Researcher: What surface does this 79-residue minibinder cover on its target, the Activator of Hsp90 ATPase homologue 1/2-like C-terminal domain-containing protein?

Target: MPVDLTGTCLTLDDGRPAVRFSRTYDHPVDRVWQFVTDPDELQQWFPFRAEMELRPGGTIRFSGDPNTPGFTGRMLAVDPPRHLSFEWGGDELRFDLEAVGAQRTRFTLTNVLAEPNTAARNGAGWEVCLTALDAKAHGEPFEGPLAGPSAPWKRFYDAYIDAGVPSGASIPGLD

Starting binder: MEDYEEVKEALDEVFRILLRLGRLSPYFVFRFKKLFQALQKAKDSGDEEAFEELAEEIRYLLELAREAQREREEEEEER

Modelled complex:
Amino acid sequence: MPVDLTGTCLTLDDGRPAVRFSRTYDHPVDRVWQFVTDPDELQQWFPFRAEMELRPGGTIRFSGDPNTPGFTGRMLAVDPPRHLSFEWGGDELRFDLEAVGAQRTRFTLTNVLAEPNTAARNGAGWEVCLTALDAKAHGEPFEGPLAGPSAPWKRFYDAYIDAGVPSGASIPGLD
Amino acid sequence: MEDYEEVKEALDEVFRILLRLGRLSPYFVFRFKKLFQALQKAKDSGDEEAFEELAEEIRYLLELAREAQREREEEEEER
Repeated sequence: MPVDLTGTCLTLDDGRPAVRFSRTYDHPVDRVWQFVTDPDELQQWFPFRAEMELRPGGTIRFSGDPNTPGFTGRMLAVDPPRHLSFEWGGDELRFDLEAVGAQRTRFTLTNVLAEPNTAARNGAGWEVCLTALDAKAHGEPFEGPLAGPSAPWKRFYDAYIDAGVPSGASIPGLD
Repeated sequence: MEDYEEVKEALDEVFRILLRLGRLSPYFVFRFKKLFQALQKAKDSGDEEAFEELAEEIRYLLELAREAQREREEEEEER
């Protein structure tokens, strides 16, 4: 069954490729800031639990469960409660928050891509993550992005391919 | 489980190679965690058939990761 895509592929002003998502949540900006910076909140939707030293040049430490290795990156920019950016493997992630009302916040996730042909793969992954964040923000039941089979990712991925989003940077065996 | 620690180390190495190459994506992270979970479950339940299937998949992923690493190193030496 086809799925609706919420991400866009774009070229940033500096020429780097990116995928970008926006959501509007019925929460004040300080609450949404917690969703995207508090390690326990983040773990409910983000691929890792992440502990951040919230300053430029600080460390962000990604930890998994007991059987998954962790890794680190650097915080690039931090402007609470409106912006943070950090290293994500070879990519850059940006979280931008804009108060659009006292109880409403626009959250924008931008994945700046080291390789343009990772756009469809990464976009599909963020669709799964953001589905979890949407449920969390609305107080709805959800099982998190790690629950169940990988079929939701594959449907998003196929939809991005059908939409002509750059692809081909895959690892065989990942569907 | 014949060689759980060896297979787990192989999966750890796939992760480290992809991180070094800048190829870590949200999908691979989910797939990677699912593989760890399945490997642990096969070990805990004594499901030898599931374990061997996972081991073959993980070793293949390691071959692919190492080939990608070698290709990067060849490109860097040519510069």

Modeller: It covers aromatic and aliphatic patches on the target, including Phe48, Phe71, Trp126 and Leu146, and the tail around Leu174. The binder's second helix makes most of the contacts. All structures and binding effects here are computed predictions, not experimental results.

Researcher: What comes of mutating the binder's arginine 31 to lysine, phenylalanine 32 to leucine and glutamine 37 to serine?

Modeller: This candidate is predicted to bind more tightly and becomes the template, the design that further mutations build on. Lys31 lies against target Leu174 as arginine did, position 32 still has no steady partner, and Ser37 drops a glancing contact with target Asp65. These contacts don't explain the gain.

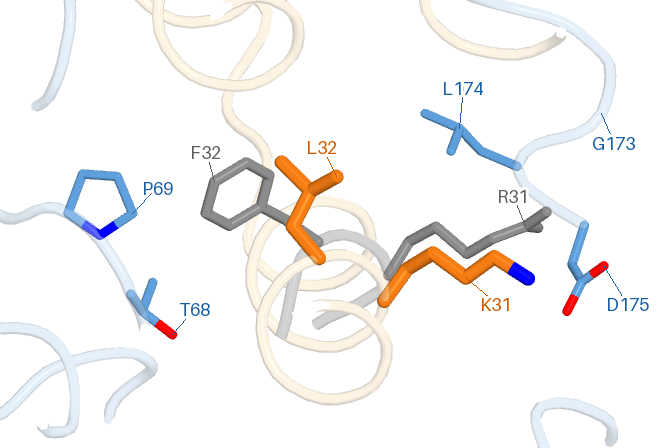
Arginine 31 to lysine and phenylalanine 32 to leucine, old side chains gray and new orange, with target Pro69 and Leu174 in blue. These views use one predicted model apiece and draw its polar contacts as dashes; the text follows the consensus of the predictions, so the two can differ.

Researcher: Serine 25 to asparagine with phenylalanine 28 to lysine?

Modeller: The modelled interface deteriorates, so the template stays. Binder Phe28 rested on target Arg121 and Leu174. Lysine forms a salt bridge with target Asp175 but brings positive charge near Arg121, a plausible cost. Position 25 also shifts from target Arg121 to Asn122, so the blame is uncertain.

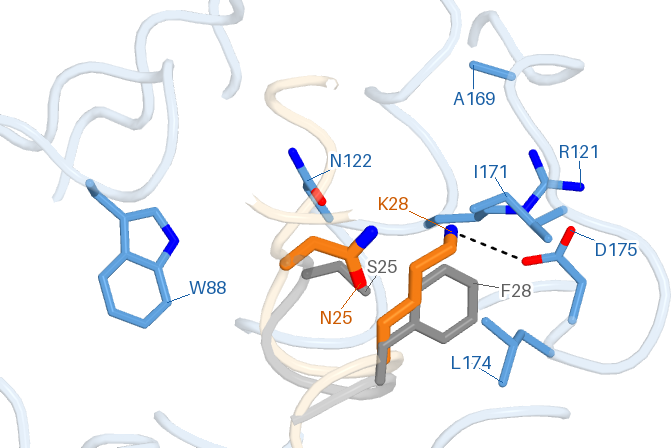
Serine 25 to asparagine and phenylalanine 28 to lysine, with target Arg121, Asn122 and Asp175.

Researcher: Phenylalanine 30 to leucine alone?

Modeller: It is expected to hurt and is dropped. Leucine keeps target Pro47, Pro145 and Leu146 but no longer reaches Cys129, suggesting that it fills this pocket less fully than the ring.

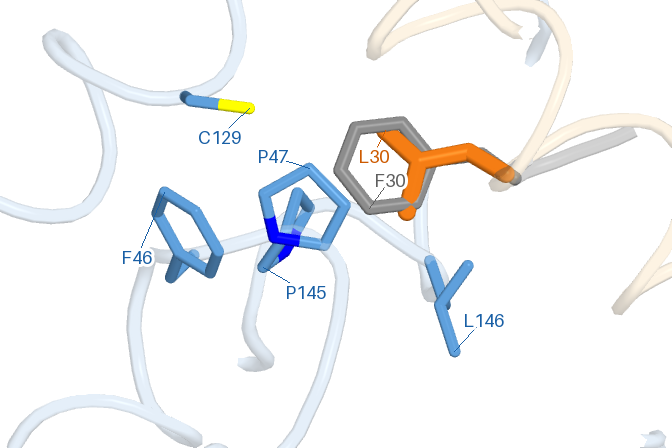
Phenylalanine 30 to leucine, with target Pro47, Cys129 and Leu146.

Researcher: And proline 26 to asparagine together with phenylalanine 30 to leucine?

Modeller: That is inferior to the template by the score. Asn26 stays on target Gly125 and Trp126, leaves Pro47, and hydrogen-bonds through its backbone to Asn122. Binder Leu30 again misses target Cys129 and may account for the decline.

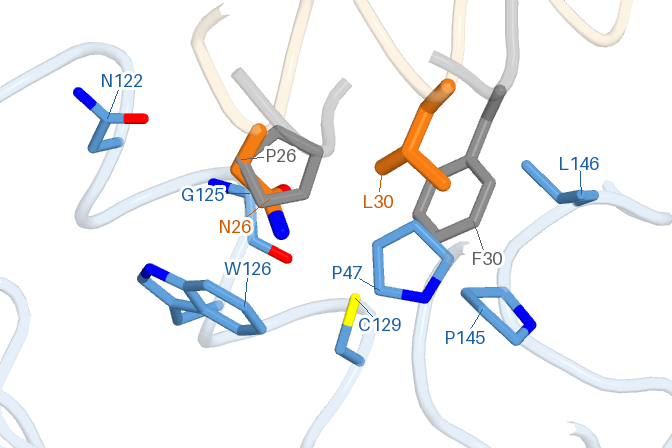
Proline 26 to asparagine and phenylalanine 30 to leucine, with target Asn122, Trp126 and Cys129.

Researcher: Arginine 23 to glycine and arginine 72 to asparagine?

Modeller: Predicted binding is about unchanged, and the template stands. Both salt bridges to target Glu115 disappear, while the backbone of binder Gly23 bonds to target Asp91 and Arg121. New hydrogen bonds along this loop may offset the lost charge pairs.

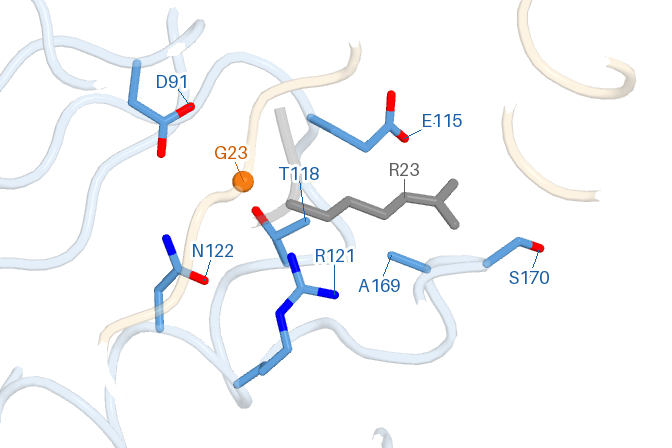
Arginine 23 to glycine, with target Asp91, Glu115 and Arg121.

Researcher: What about phenylalanine 15 to methionine, tyrosine 27 to glutamine and phenylalanine 30 to tryptophan?

Modeller: The candidate is level by the score and isn't kept. Met15 retains target Phe48, Pro69 and Phe71. Gln27 keeps target Trp153 and adds hydrogen bonds to Arg121 and Asp175. Trp30 loses target Pro47 and Cys129 but reaches Gly148 and Trp153, so aromatic bulk may matter more than touching Cys129 itself.

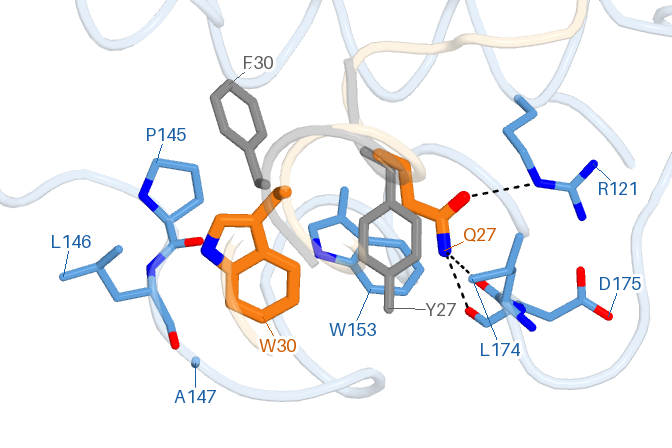
Tyrosine 27 to glutamine and phenylalanine 30 to tryptophan, with target Arg121, Pro145 and Trp153.

Researcher: Lysine 8 to histidine, leucine 19 to valine and lysine 33 to glutamate?

Modeller: They are predicted to destabilize the complex greatly and are discarded. No reliable placement emerges, so the new contacts are unknown. In the template, Lys8 grazes target Asn67, Leu19 meets target Phe71, and Lys33 bonds to target Pro47's backbone. Glutamate cannot donate that hydrogen bond and valine has less reach; either could contribute.

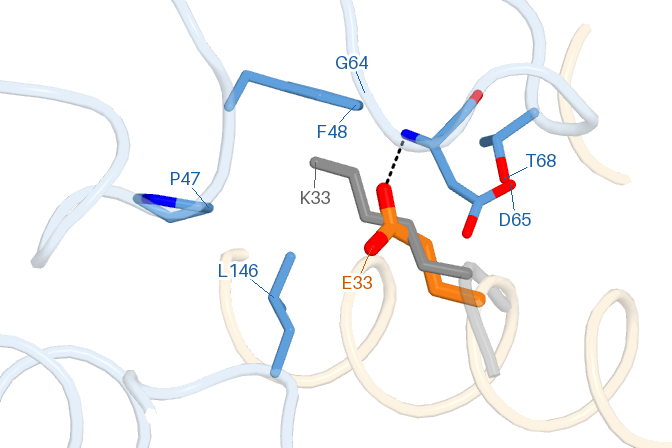
Lysine 33 to glutamate, with target Pro47, Phe48 and Asp65.

Researcher: Leucine 19 to aspartate with phenylalanine 30 to leucine?

Modeller: This pair is far inferior to the template by the score, and the binder's position is again uncertain. Aspartate would put a charge where leucine covered target Phe71. Burying charge is costly, which probably compounds the penalty at position 30.

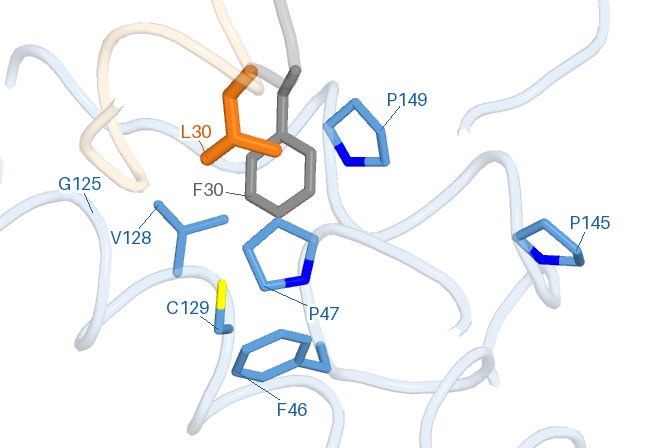
Phenylalanine 30 to leucine, with target Pro47, Val128 and Cys129.

Researcher: Phenylalanine 15 to tryptophan, leucine 24 to isoleucine and lysine 31 to histidine?

Modeller: The modelled interface deteriorates sharply, and none is retained. Trp15 keeps the same partners, Ile24 moves from target Phe71 to Trp88 and Gly89, and His31 lets go of target Leu174. Added bulk and altered branching may disturb the fit around target Phe71, though no mutation is isolated.

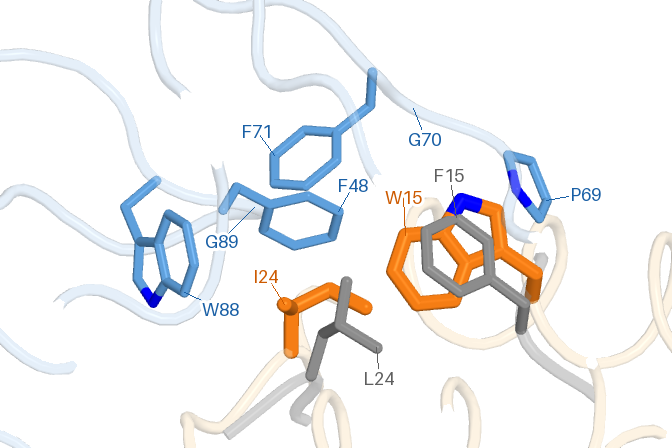
Phenylalanine 15 to tryptophan and leucine 24 to isoleucine, with target Phe48, Phe71 and Trp88.

Researcher: Serine 25 to glutamate and lysine 33 to leucine?

Modeller: Expected binding hardly moves, leaving the template in place. Glu25 adds a salt bridge to target Arg121, which serine only touched. Leu33 keeps target Thr68 and Leu146 but loses Phe48 and the bond to Pro47. Either that bond is dispensable or the new charge pair compensates.

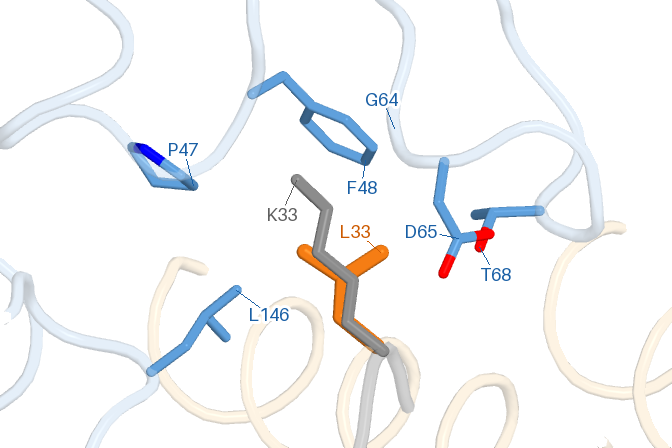
Lysine 33 to leucine, with target Pro47, Thr68 and Leu146.

Researcher: What does leucine 61 to isoleucine do?

Modeller: It is predicted to stabilize the complex and enters the template. This third-helix residue keeps target Leu174 and adds Gly173, while binder Phe28 gains target Ile171. Branching nearer the backbone seems to suit the target's tail.

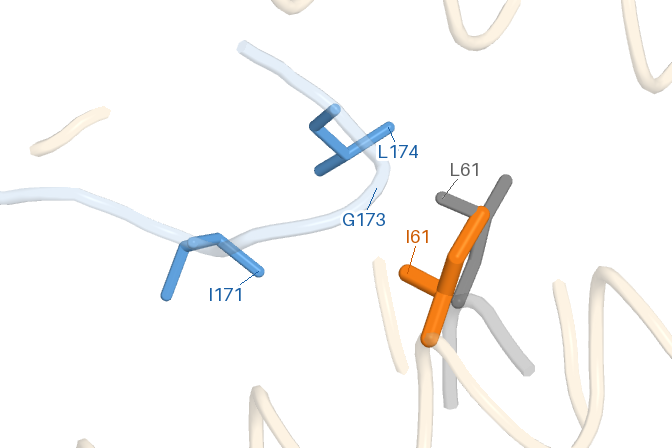
Leucine 61 to isoleucine, with target Gly173 and Leu174.

Researcher: Leucine 18 to alanine, arginine 23 to leucine and phenylalanine 28 to histidine?

Modeller: This candidate is predicted to bind much more weakly and is set aside. Binder Leu18 covered target Ile171 and Leu174, whereas alanine only brushes Ile171. Leu23 gains nonpolar contacts but forfeits the salt bridge to target Glu115. His28 bonds to target Asp175 but leaves Ile171. Thinner hydrophobic cover on the tail is one likely cause.

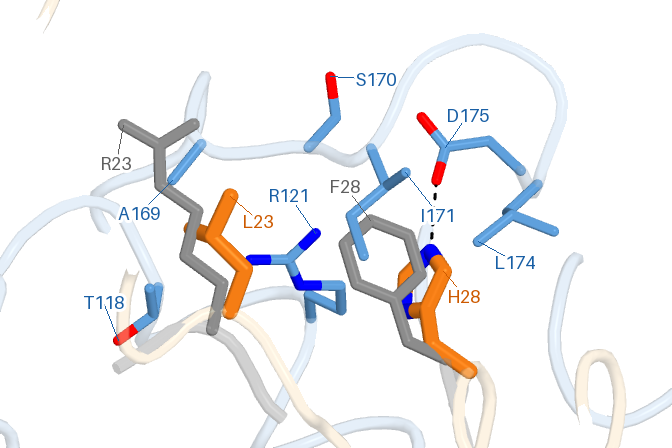
Arginine 23 to leucine and phenylalanine 28 to histidine, with target Arg121, Ile171 and Asp175.

Researcher: Serine 25 to asparagine and proline 26 to threonine?

Modeller: The modelled interface improves, and both join the template. Thr26 keeps proline's contacts with target Gly125 and Trp126 and adds hydrogen bonds to Trp88, Trp126 and, through its backbone, Asn122. Asn25 stays on target Asn122 but leaves Arg121. Threonine offers a hydroxyl and a backbone NH that proline lacks, a plausible advantage, although the two mutations aren't separated.

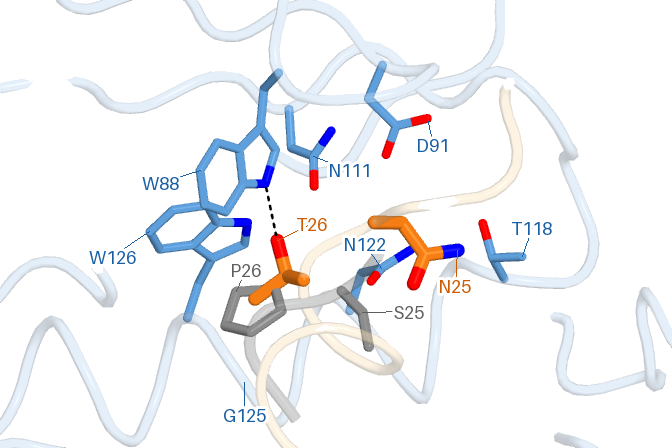
Serine 25 to asparagine and proline 26 to threonine, with target Trp88, Asn122 and Trp126.

Researcher: Leucine 64 to methionine?

Modeller: Weaker binding is predicted, so leucine stays. It sits against target Gly173 and Leu174, whereas methionine meets Pro172, and binder Leu24 loses its backbone bond to target Gly90. Leucine's shape may seat the third helix more snugly.

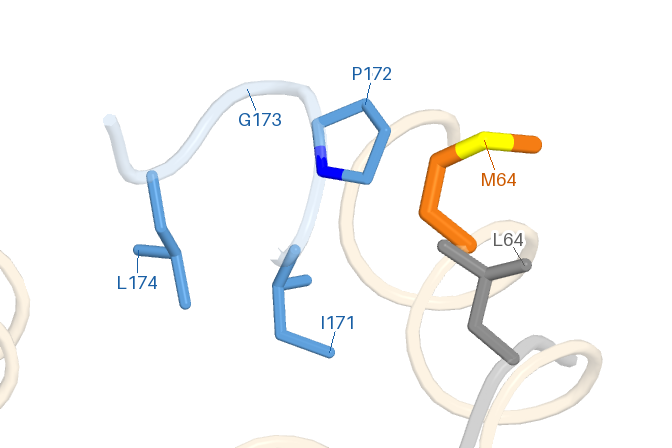
Leucine 64 to methionine, with target Pro172, Gly173 and Leu174.

Researcher: Phenylalanine 30 to leucine with lysine 34 to leucine?

Modeller: Together they are expected to hurt badly, and neither is kept. Leu30 loses the ring's contacts with target Val128 and Trp153, Leu34 cannot make lysine's hydrogen bond to target Gly148's backbone, and the binder shifts. Loosening neighbouring anchors may let the helix slide.

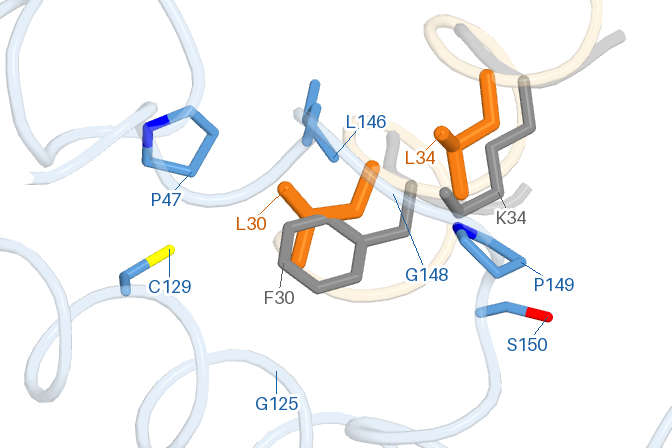
Phenylalanine 30 to leucine and lysine 34 to leucine, with target Cys129, Leu146 and Gly148.

Researcher: Glutamate 57 to arginine, leucine 64 to alanine and glutamine 69 to glutamate?

Modeller: By the score, this is far inferior to the template. Binder positions 57 and 69 had no steady partners, and Arg57 now merely skims target Gly173. Ala64, like methionine, exchanges target Gly173 and Leu174 for Pro172, while binder Thr26 loses its bond to target Trp88. Poorer packing is plausible, but the charge changes could also matter.

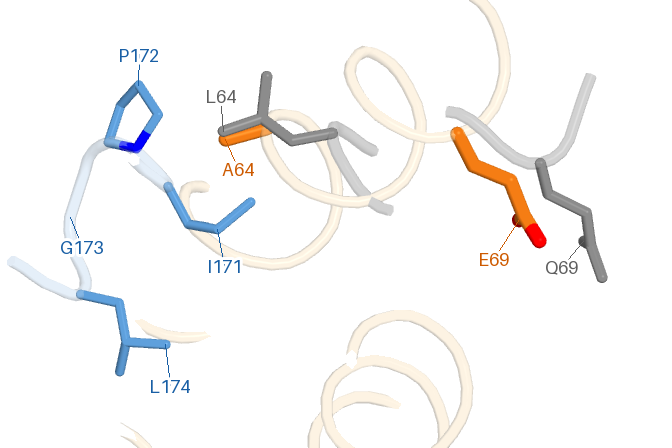
Leucine 64 to alanine and glutamine 69 to glutamate, with target Pro172, Gly173 and Leu174.

Researcher: Which design is best overall?

Modeller: The one carrying Asn25, Thr26, Lys31, Leu32, Ser37 and Ile61. It is far superior to the start by the score, with a confidently predicted interface.

Final binder: MEDYEEVKEALDEVFRILLRLGRLNTYFVFKLKKLFSALQKAKDSGDEEAFEELAEEIRYILELAREAQREREEEEEER

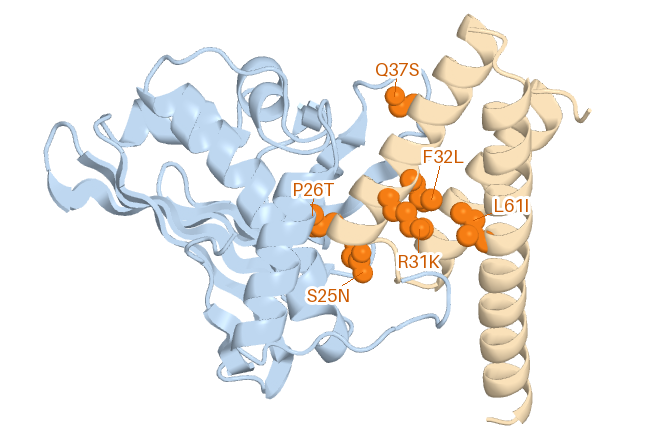
The final complex, target pale blue and binder pale orange, with mutated side chains as orange spheres.

Researcher: So what does this target want from a binder?

Modeller: The predictions favor a large aromatic at binder position 30, in the pocket by target Leu146 and Trp153, and hydrophobic residues at 15, 19 and 24 around target Phe71. Binder Val29 and Phe36 extend that cover to target Phe48 and Pro69. Where the second helix begins, they favor the polar pair Asn25 and Thr26, with threonine bonding to the target's tryptophans. Binder Phe28, Ile61 and Leu64 enclose target Leu174, where even small changes of shape count.

Salt bridges to target Glu115 and the hydrogen bonds of binder lysines 33 and 34 look negotiable when other contacts form. The predictions disfavor leucine at 30 and methionine at 64. Less certainly, since these came with other mutations, they argue against acids at 19 or 33, lysine at 28, and alanine at 18 or 64.